# A nanobody against a Planctomycetota carboxypeptidase regulatory-like domain-containing protein

Target sequence: MTAFDRVAVLVPLALLVGCGGEFQMAPVSGVVTLDGEPLANASLYFQPQRTGADPVVGPPSIGVTDEQGRYNLRAQSSDTGAVVGEHRVSISTFESRMVDPQNSDRVEIVSEERVPPRYRSPSELTYSVSRGGADDANFDLTSG

Starting nanobody, numbered sequentially along the chain: EVQLVESGGGLVQAGGSLRLSCVASGIFIGNDPLAWYRQPPGNERDWVATITPDETYYADSVKGRFTVSRDNAKNTLYLQMNSLEPEDTATYYCWDARRLIWGQGTLVTVSS

This is the structural model for those sequences.
Amino acid sequence: MTAFDRVAVLVPLALLVGCGGEFQMAPVSGVVTLDGEPLANASLYFQPQRTGADPVVGPPSIGVTDEQGRYNLRAQSSDTGAVVGEHRVSISTFESRMVDPQNSDRVEIVSEERVPPRYRSPSELTYSVSRGGADDANFDLTSG
Amino acid sequence: EVQLVESGGGLVQAGGSLRLSCVASGIFIGNDPLAWYRQPPGNERDWVATITPDETYYADSVKGRFTVSRDNAKNTLYLQMNSLEPEDTATYYCWDARRLIWGQGTLVTVSS
């Protein structure tokens, strides 16, 4: 009866750590501003980068800012968030549509690009997603 | 209308090759992060490969066998699949990350 209570405290030490190729996901959200103003309708693209001890590159995550510049990342697999680790982050407001399906040079601009090239692909921005995620993954961009 | 249309799927013997195409209309995809995903029968969609203007990334299960590329003049994304195995059997989808749009998919069946 009471003799086995002390043995039950032994937690199994076999931590089933996912080995090579598995992705750990964490929730990520934040705010984007440009020159101090909320940047609405901006697309963010988080691409996992290889890191030293973890060479596996996972799926990308995307976010779109609202009128207050707020975004939440989601991955394609219906999970929210992003792969834990280093990411290259690209941000853009440009959007166009083709007006002639037979000619890719004929486009109509739906949204003008407002983000400087240094924040687009290829971007200077990086972000390290920690295992606990973040709700303050903010990007304070400047036009100059 | 904005859409992505995949083609090039079909039945192929193990060890064979296929080239998939994804043609975009209504949007220009040449500067977008683009990806290939696949959905094996009865399973969720799995990430296969990503291409950005400067870089490519591959899932471990396909690296060395698959190559992603794009032709901006044709507004087209490609996936060259070599050394196909039965485990590669799936519906393959292209995806534009900036616009959050999917293609309709193209079925690849790899027989033993």

All structures and binding effects described here are computed predictions, not measurements.

## Candidate 1: Ile27→Tyr, Phe28→Leu, Asp54→Phe

With these mutations, binding is predicted to hold steady. In CDR1, Tyr27 finds no stable partner, while Leu28 settles against target Arg97 and Met98. In CDR2, Phe54 trades the aspartate's contact with target Pro122 for a broader patch around Tyr45, Ser90, Ser92, Arg120 and Ser121. The pose shifts, however, and binder Tyr57 loses target Gln49 and Val57, so gains and losses may cancel. The starting sequence remains the working design.

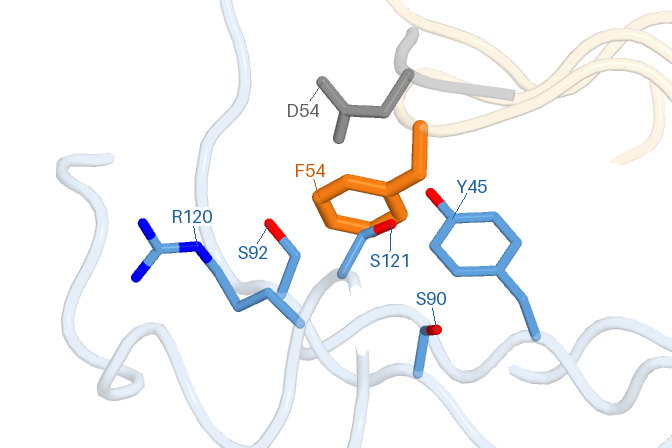
Asp54→Phe near target Tyr45, Arg120 and Ser121, with the old binder laid onto the new pose (old side chain gray, new orange, target blue). Throughout, dashed lines are the polar contacts of just the one model drawn; the discussion ignores those that don't recur across predictions.

## Candidate 2: Gly26→Phe, Tyr57→Phe

This variant is predicted to preserve affinity. Gly26 only grazes the target, whereas Phe26 makes a main-chain hydrogen bond with target Met98 and rests on Val99 and Pro101. In CDR2, Phe57 still lies against target Gln47 and Val57 but has no hydroxyl to bond with Gln49. Either that bond is dispensable or the CDR1 contacts compensate. Neither mutation is kept.

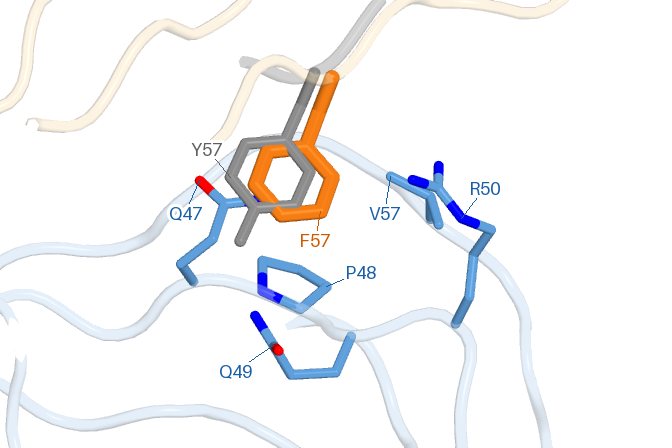
Tyr57→Phe beside target Gln47, Gln49 and Val57.

## Candidate 3: Gly26→Arg

For Gly26→Arg, the predicted verdict on binding is neutral. The arginine brushes target Arg97 and Met98 as lightly as the glycine does, which suggests that it has room here but nothing to grip. Gly26 stays.

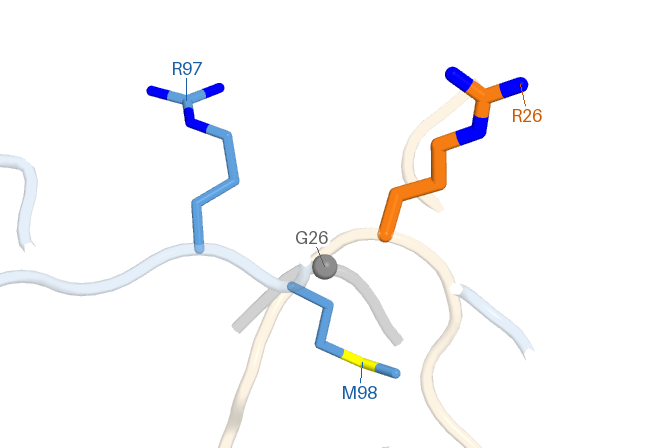
Gly26→Arg near target Arg97 and Met98.

## Candidate 4: Gly26→Gln, Asp54→Arg, Tyr57→Ser

With this combination, predicted binding weakens sharply. The complex cannot be modelled reliably, so there are no new contacts to read. Serine removes the ring that lies on target Gln47 and Val57, and Arg54 reverses a charge next to target Pro122. Either could contribute, but the mutations cannot be separated, and all are dropped.

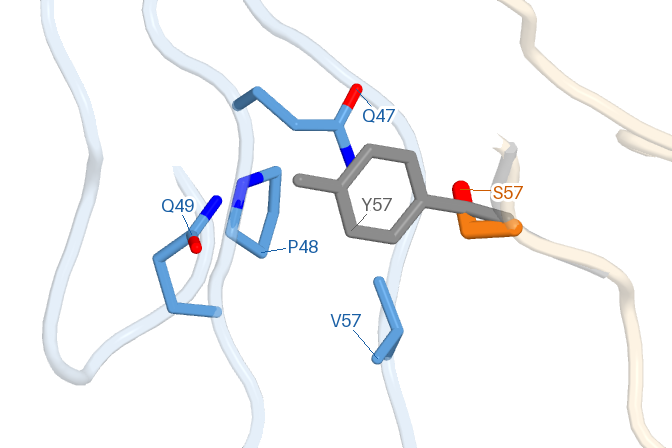
Tyr57→Ser near target Gln47, Gln49 and Val57, with the variant laid onto the earlier pose.

## Candidate 5: Tyr57→Ser

On its own, Tyr57→Ser is predicted to lower affinity. The short side chain hardly reaches target Gln47 and Val57, and the hydrogen bond to Gln49 disappears. Binder Glu55 also loses its salt bridge to target Arg88, and binder Asp60 comes close to the similarly charged target Glu22. A hydroxyl without the ring seems a poor substitute, so the tyrosine stays.

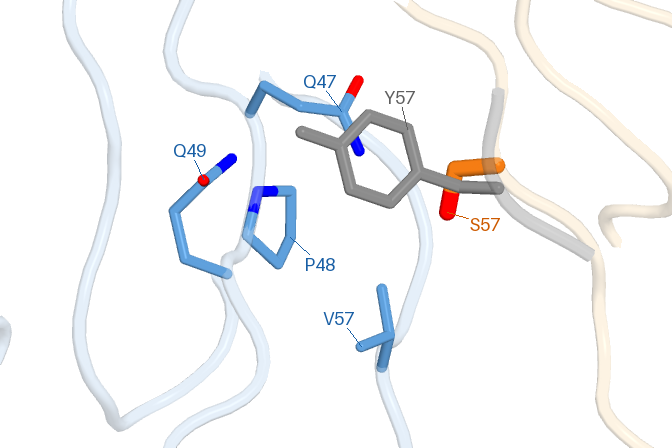
Tyr57→Ser beside target Gln47, Gln49 and Val57.

## Candidate 6: Gly26→Asn, Tyr57→Ala

Looking at this pair, the binding prediction is unfavorable. Asn26 makes no lasting contact. Ala57 still touches target Val57 but gives up Gln47 and Gln49, and the bridge from binder Glu55 to target Arg88 again opens. The resemblance to the serine variant points to the missing ring, and the working design is unchanged.

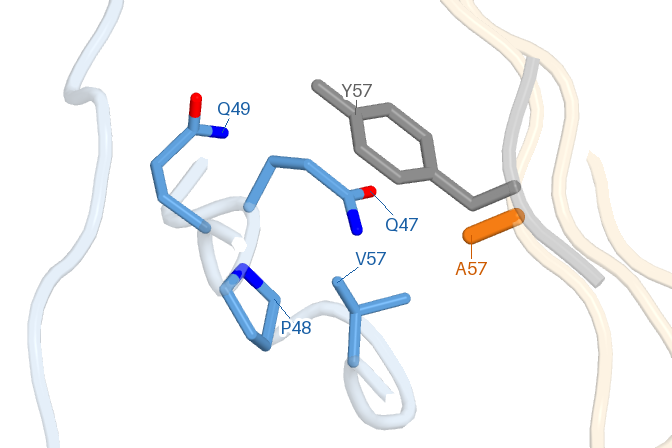
Tyr57→Ala beside target Gln47, Gln49 and Val57.

## Candidate 7: Tyr58→Phe, Leu100→Asp

With these two mutations, predicted binding improves. Tyr58 in CDR2 only skims target Arg50 and Val57, and Phe58 has no steady partner. In CDR3, Asp100 keeps the leucine's contact with target Ile62 and adds a salt bridge to Arg74. That charge pairing is the likelier source of the gain, though it is not tested alone. The bridge from binder Glu55 to target Arg88 is lost here too, so it appears not to be essential. Both mutations enter the working design.

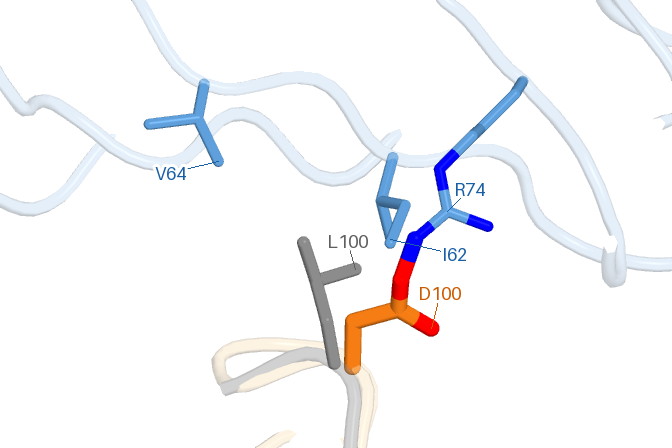
Leu100→Asp among target Ile62, Val64 and Arg74.

## Candidate 8: Pro33→Ala, Asp54→Glu

This variant comes out as affinity-lowering in the prediction. Ala33 in CDR1 keeps target Tyr45 and adds Ile62. Glu54 retains the hydrogen bond that Asp54 now makes to target Ser121, but leaves Pro122. The pose moves, giving CDR1 some new contacts while separating binder Gly26 from target Met98 and binder Trp47 from target Val57. Losing the rigid proline or lengthening the acid could each disturb the fit. Neither is kept.

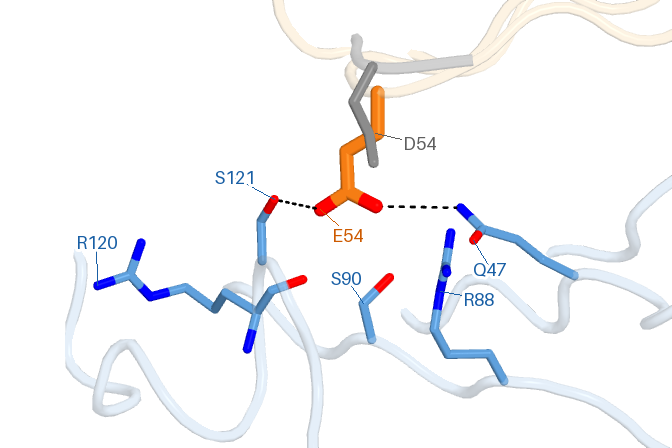
Asp54→Glu near target Arg88, Arg120 and Ser121, with the old binder laid onto the new pose.

## Candidate 9: Ala97→Ser

For Ala97→Ser, the computed binding verdict is favorable. This CDR3 residue sits against target Tyr45 before and after, and nearby binder Arg99 gains contact with target Glu95. The hydroxyl may subtly reposition the loop, but the contacts offer no clear explanation. Ser97 joins the working design.

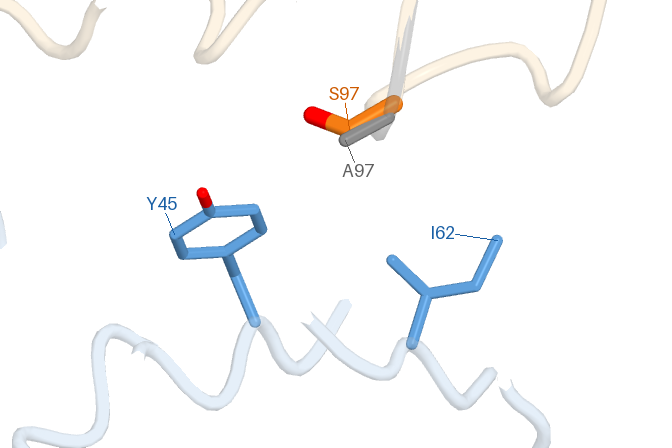
Ala97→Ser beside target Tyr45 and Ile62.

## Candidate 10: Tyr57→Arg, Asp100→Ala

With this pair, binding is predicted to weaken greatly, and no dependable pose emerges. The mutations remove the aromatic ring on target Gln47 and Val57 along with the carboxylate that engages target Arg74 and Gln76. Disturbing both patches at once is a plausible cause, though their shares are unknown. Both mutations are discarded.

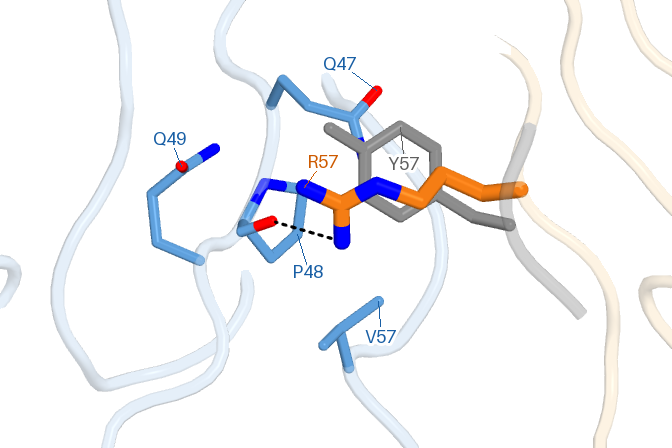
Tyr57→Arg near target Gln47, Gln49 and Val57.

## Candidate 11: Asp54→Thr, Tyr57→Ile

This variant is expected to lower affinity. Thr54 reproduces the aspartate's contacts with target Ser121 and Pro122. Ile57 reaches target Gln47 and Val57 but cannot bond to Gln49. Since the Phe57 variant also lacks that bond and holds its predicted binding, a flat ring may matter more than hydrophobic bulk, although both variants carry a second mutation. The working design stands.

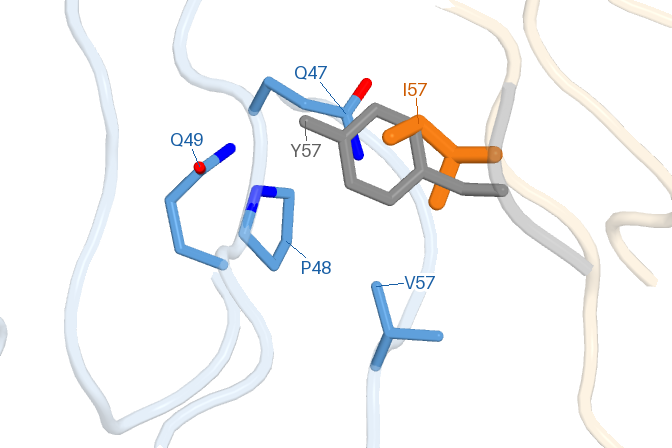
Tyr57→Ile beside target Gln47, Gln49 and Val57.

## Candidate 12: Pro53→Arg

Looking at Pro53→Arg, the predicted effect on binding is strongly unfavorable. The CDR2 proline rests on target Ser121, whereas the arginine brings a positive charge up to target Arg120. Despite some new contacts elsewhere, the hydrogen bonds from binder Gly26 to target Met98 and from binder Tyr57 to target Gln49 are lost. Repulsion, perhaps compounded by a looser loop, is the natural reading. Pro53 stays.

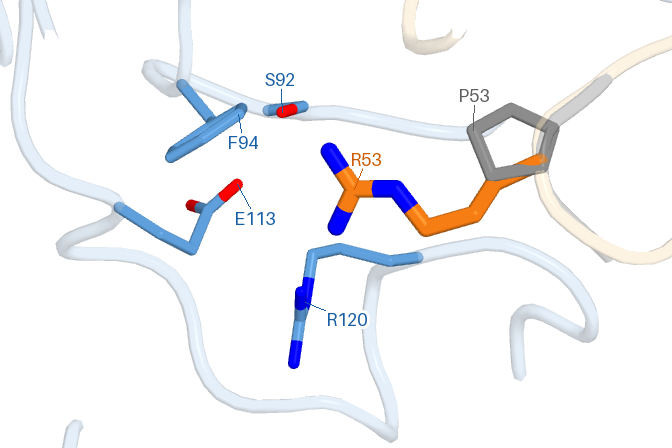
Pro53→Arg near target Phe94, Glu113 and Arg120, with the old binder laid onto the new pose.

## Candidate 13: Ser97→Ile, Arg98→Met

With these CDR3 mutations, modelled binding weakens. Ile97 extends from target Tyr45 to Pro60 and Ile62. Met98 lies against target Ser43 and Tyr45, with a backbone bond to Ser43, but gives up the arginine's hydrogen bonds to Ser92 and the Phe94 backbone. Binder Trp95, Arg99 and Trp102 also lose contacts. The extra hydrophobic packing apparently fails to repay those losses, and the pair is dropped.

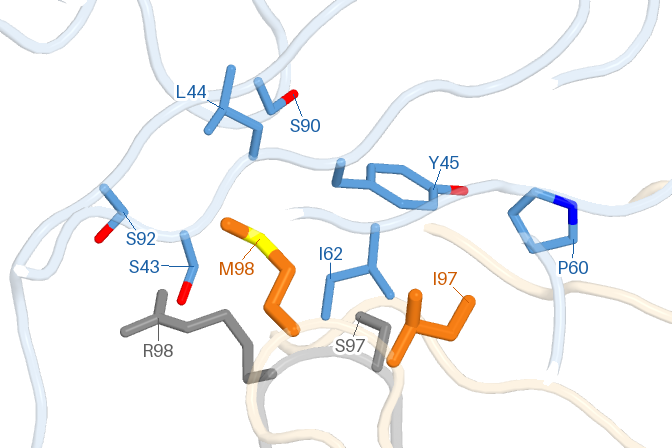
Ser97→Ile and Arg98→Met among target Ser43, Tyr45, Pro60, Ile62 and Ser92.

## Candidate 14: Phe28→Lys, Asn31→Glu, Thr52→Tyr

This variant is predicted to enhance affinity. In CDR1, Lys28 exchanges the phenylalanine's packing on target Ser104 and Val107 for a salt bridge to Asp105. Glu31, replacing an unengaged asparagine, lies on target Phe94 and bonds to Ser96. In CDR2, Tyr52 keeps target Tyr45 and is long enough to touch and hydrogen-bond to Gln47. The bridge from binder Glu55 to target Arg88 also returns. Each new side chain finds a polar partner, so none can take sole credit. All three are carried forward.

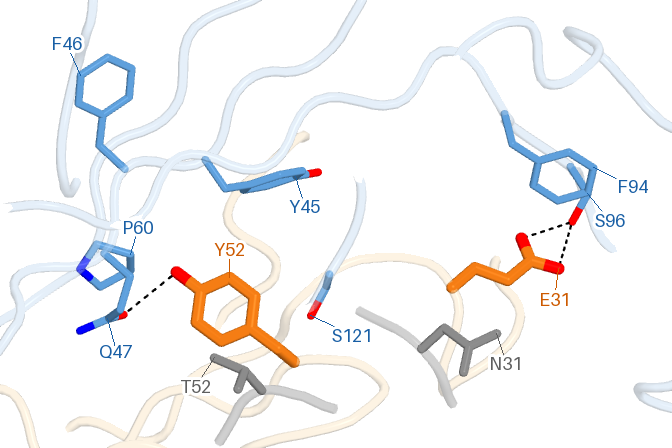
Thr52→Tyr and Asn31→Glu with target Tyr45, Gln47, Phe94 and Ser96.

## Candidate 15: Arg98→Lys

For Arg98→Lys, the binding prediction is neutral. In the current working design, Arg98 touches target Ile62, bonds through its backbone to Arg74 and forms a salt bridge with Glu95. Lysine preserves these interactions, although the hydrogen bond to target Ser43 and binder Arg99's bridge to Glu95 are lost. A long, positive side chain seems sufficient. With no gain, Arg98 stays.

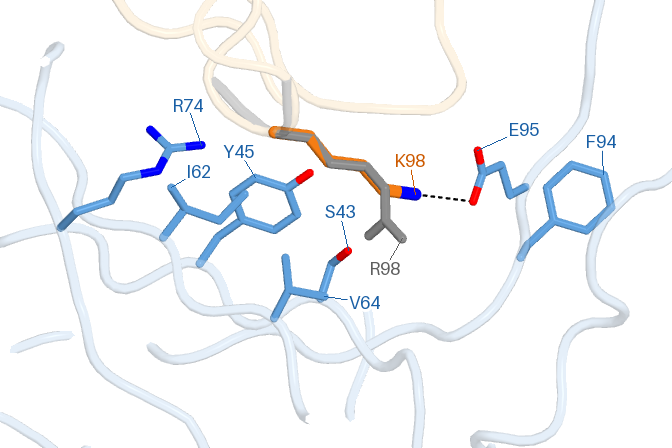
Arg98→Lys among target Ser43, Ile62, Arg74 and Glu95.

## Candidate 16: Tyr52→Ile

With Tyr52→Ile, binding is predicted to weaken. Isoleucine still meets target Tyr45 but, like the original threonine, falls short of Gln47. Binder Asp54 also leaves target Pro122, and a few gains elsewhere do not appear to compensate. This single change supports a real contribution from the tyrosine's reach and hydroxyl, and Tyr52 is retained.

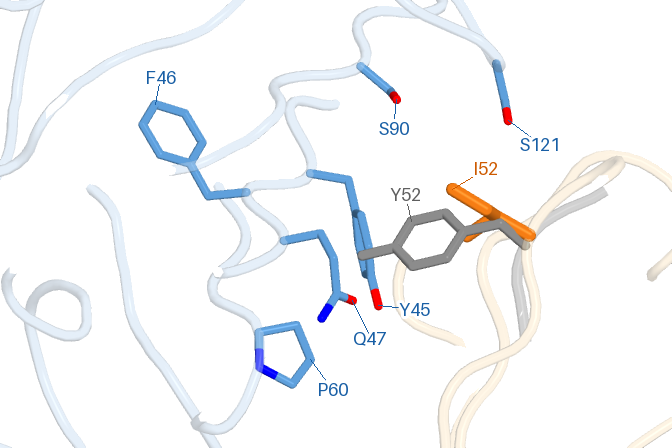
Tyr52→Ile beside target Tyr45, Gln47 and Pro60.

## The final design and what the target wants

The best design is candidate 14, which carries Phe28→Lys, Asn31→Glu, Thr52→Tyr, Tyr58→Phe, Ala97→Ser and Leu100→Asp. It is predicted to bind far better than the starting nanobody, with a confidently modelled interface.

Final sequence: EVQLVESGGGLVQAGGSLRLSCVASGIKIGEDPLAWYRQPPGNERDWVATIYPDETYFADSVKGRFTVSRDNAKNTLYLQMNSLEPEDTATYYCWDSRRDIWGQGTLVTVSS

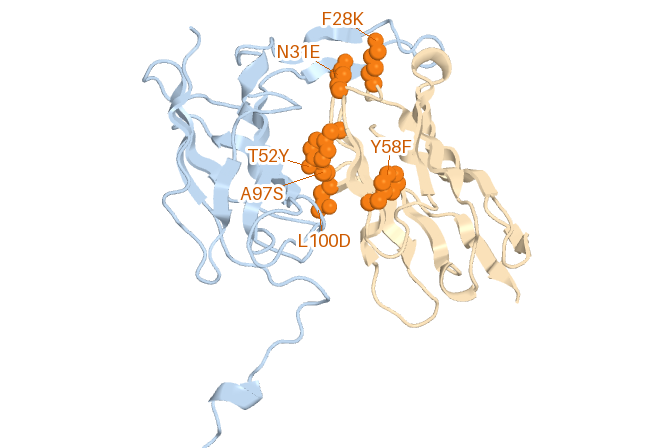
The final complex, with the target pale blue, the binder pale orange and side chains that differ from the start as orange spheres.

The predictions favor aromatic residues at binder positions 52 and 57, lying across target Tyr45, Gln47, Gln49 and Val57. Tyrosine suits both, and phenylalanine appears tolerable at 57. Around them, binder Pro33 rests on target Tyr45, framework Trp47 covers the target's Val57–Pro59 loop, and Trp95 and Trp102 meet target Gln76.

Elsewhere, they favor polar side chains matched to their neighbors. In CDR1, that means Lys28 opposite target Asp105 and Glu31 beside target Ser96. In CDR3, it means a small serine at 97, arginine or lysine at 98 facing target Glu95, and aspartate at 100. In the final model, Asp100 lies against target Arg74 and hydrogen-bonds to Ser77, without the earlier salt bridge.

The predictions argue against non-aromatic residues at binder position 57, isoleucine at 52, arginine in place of Pro53 near target Arg120, and making 97 and 98 hydrophobic together. No variant that changes position 26 or 54 improves predicted binding, even when the new side chain touches more of the target.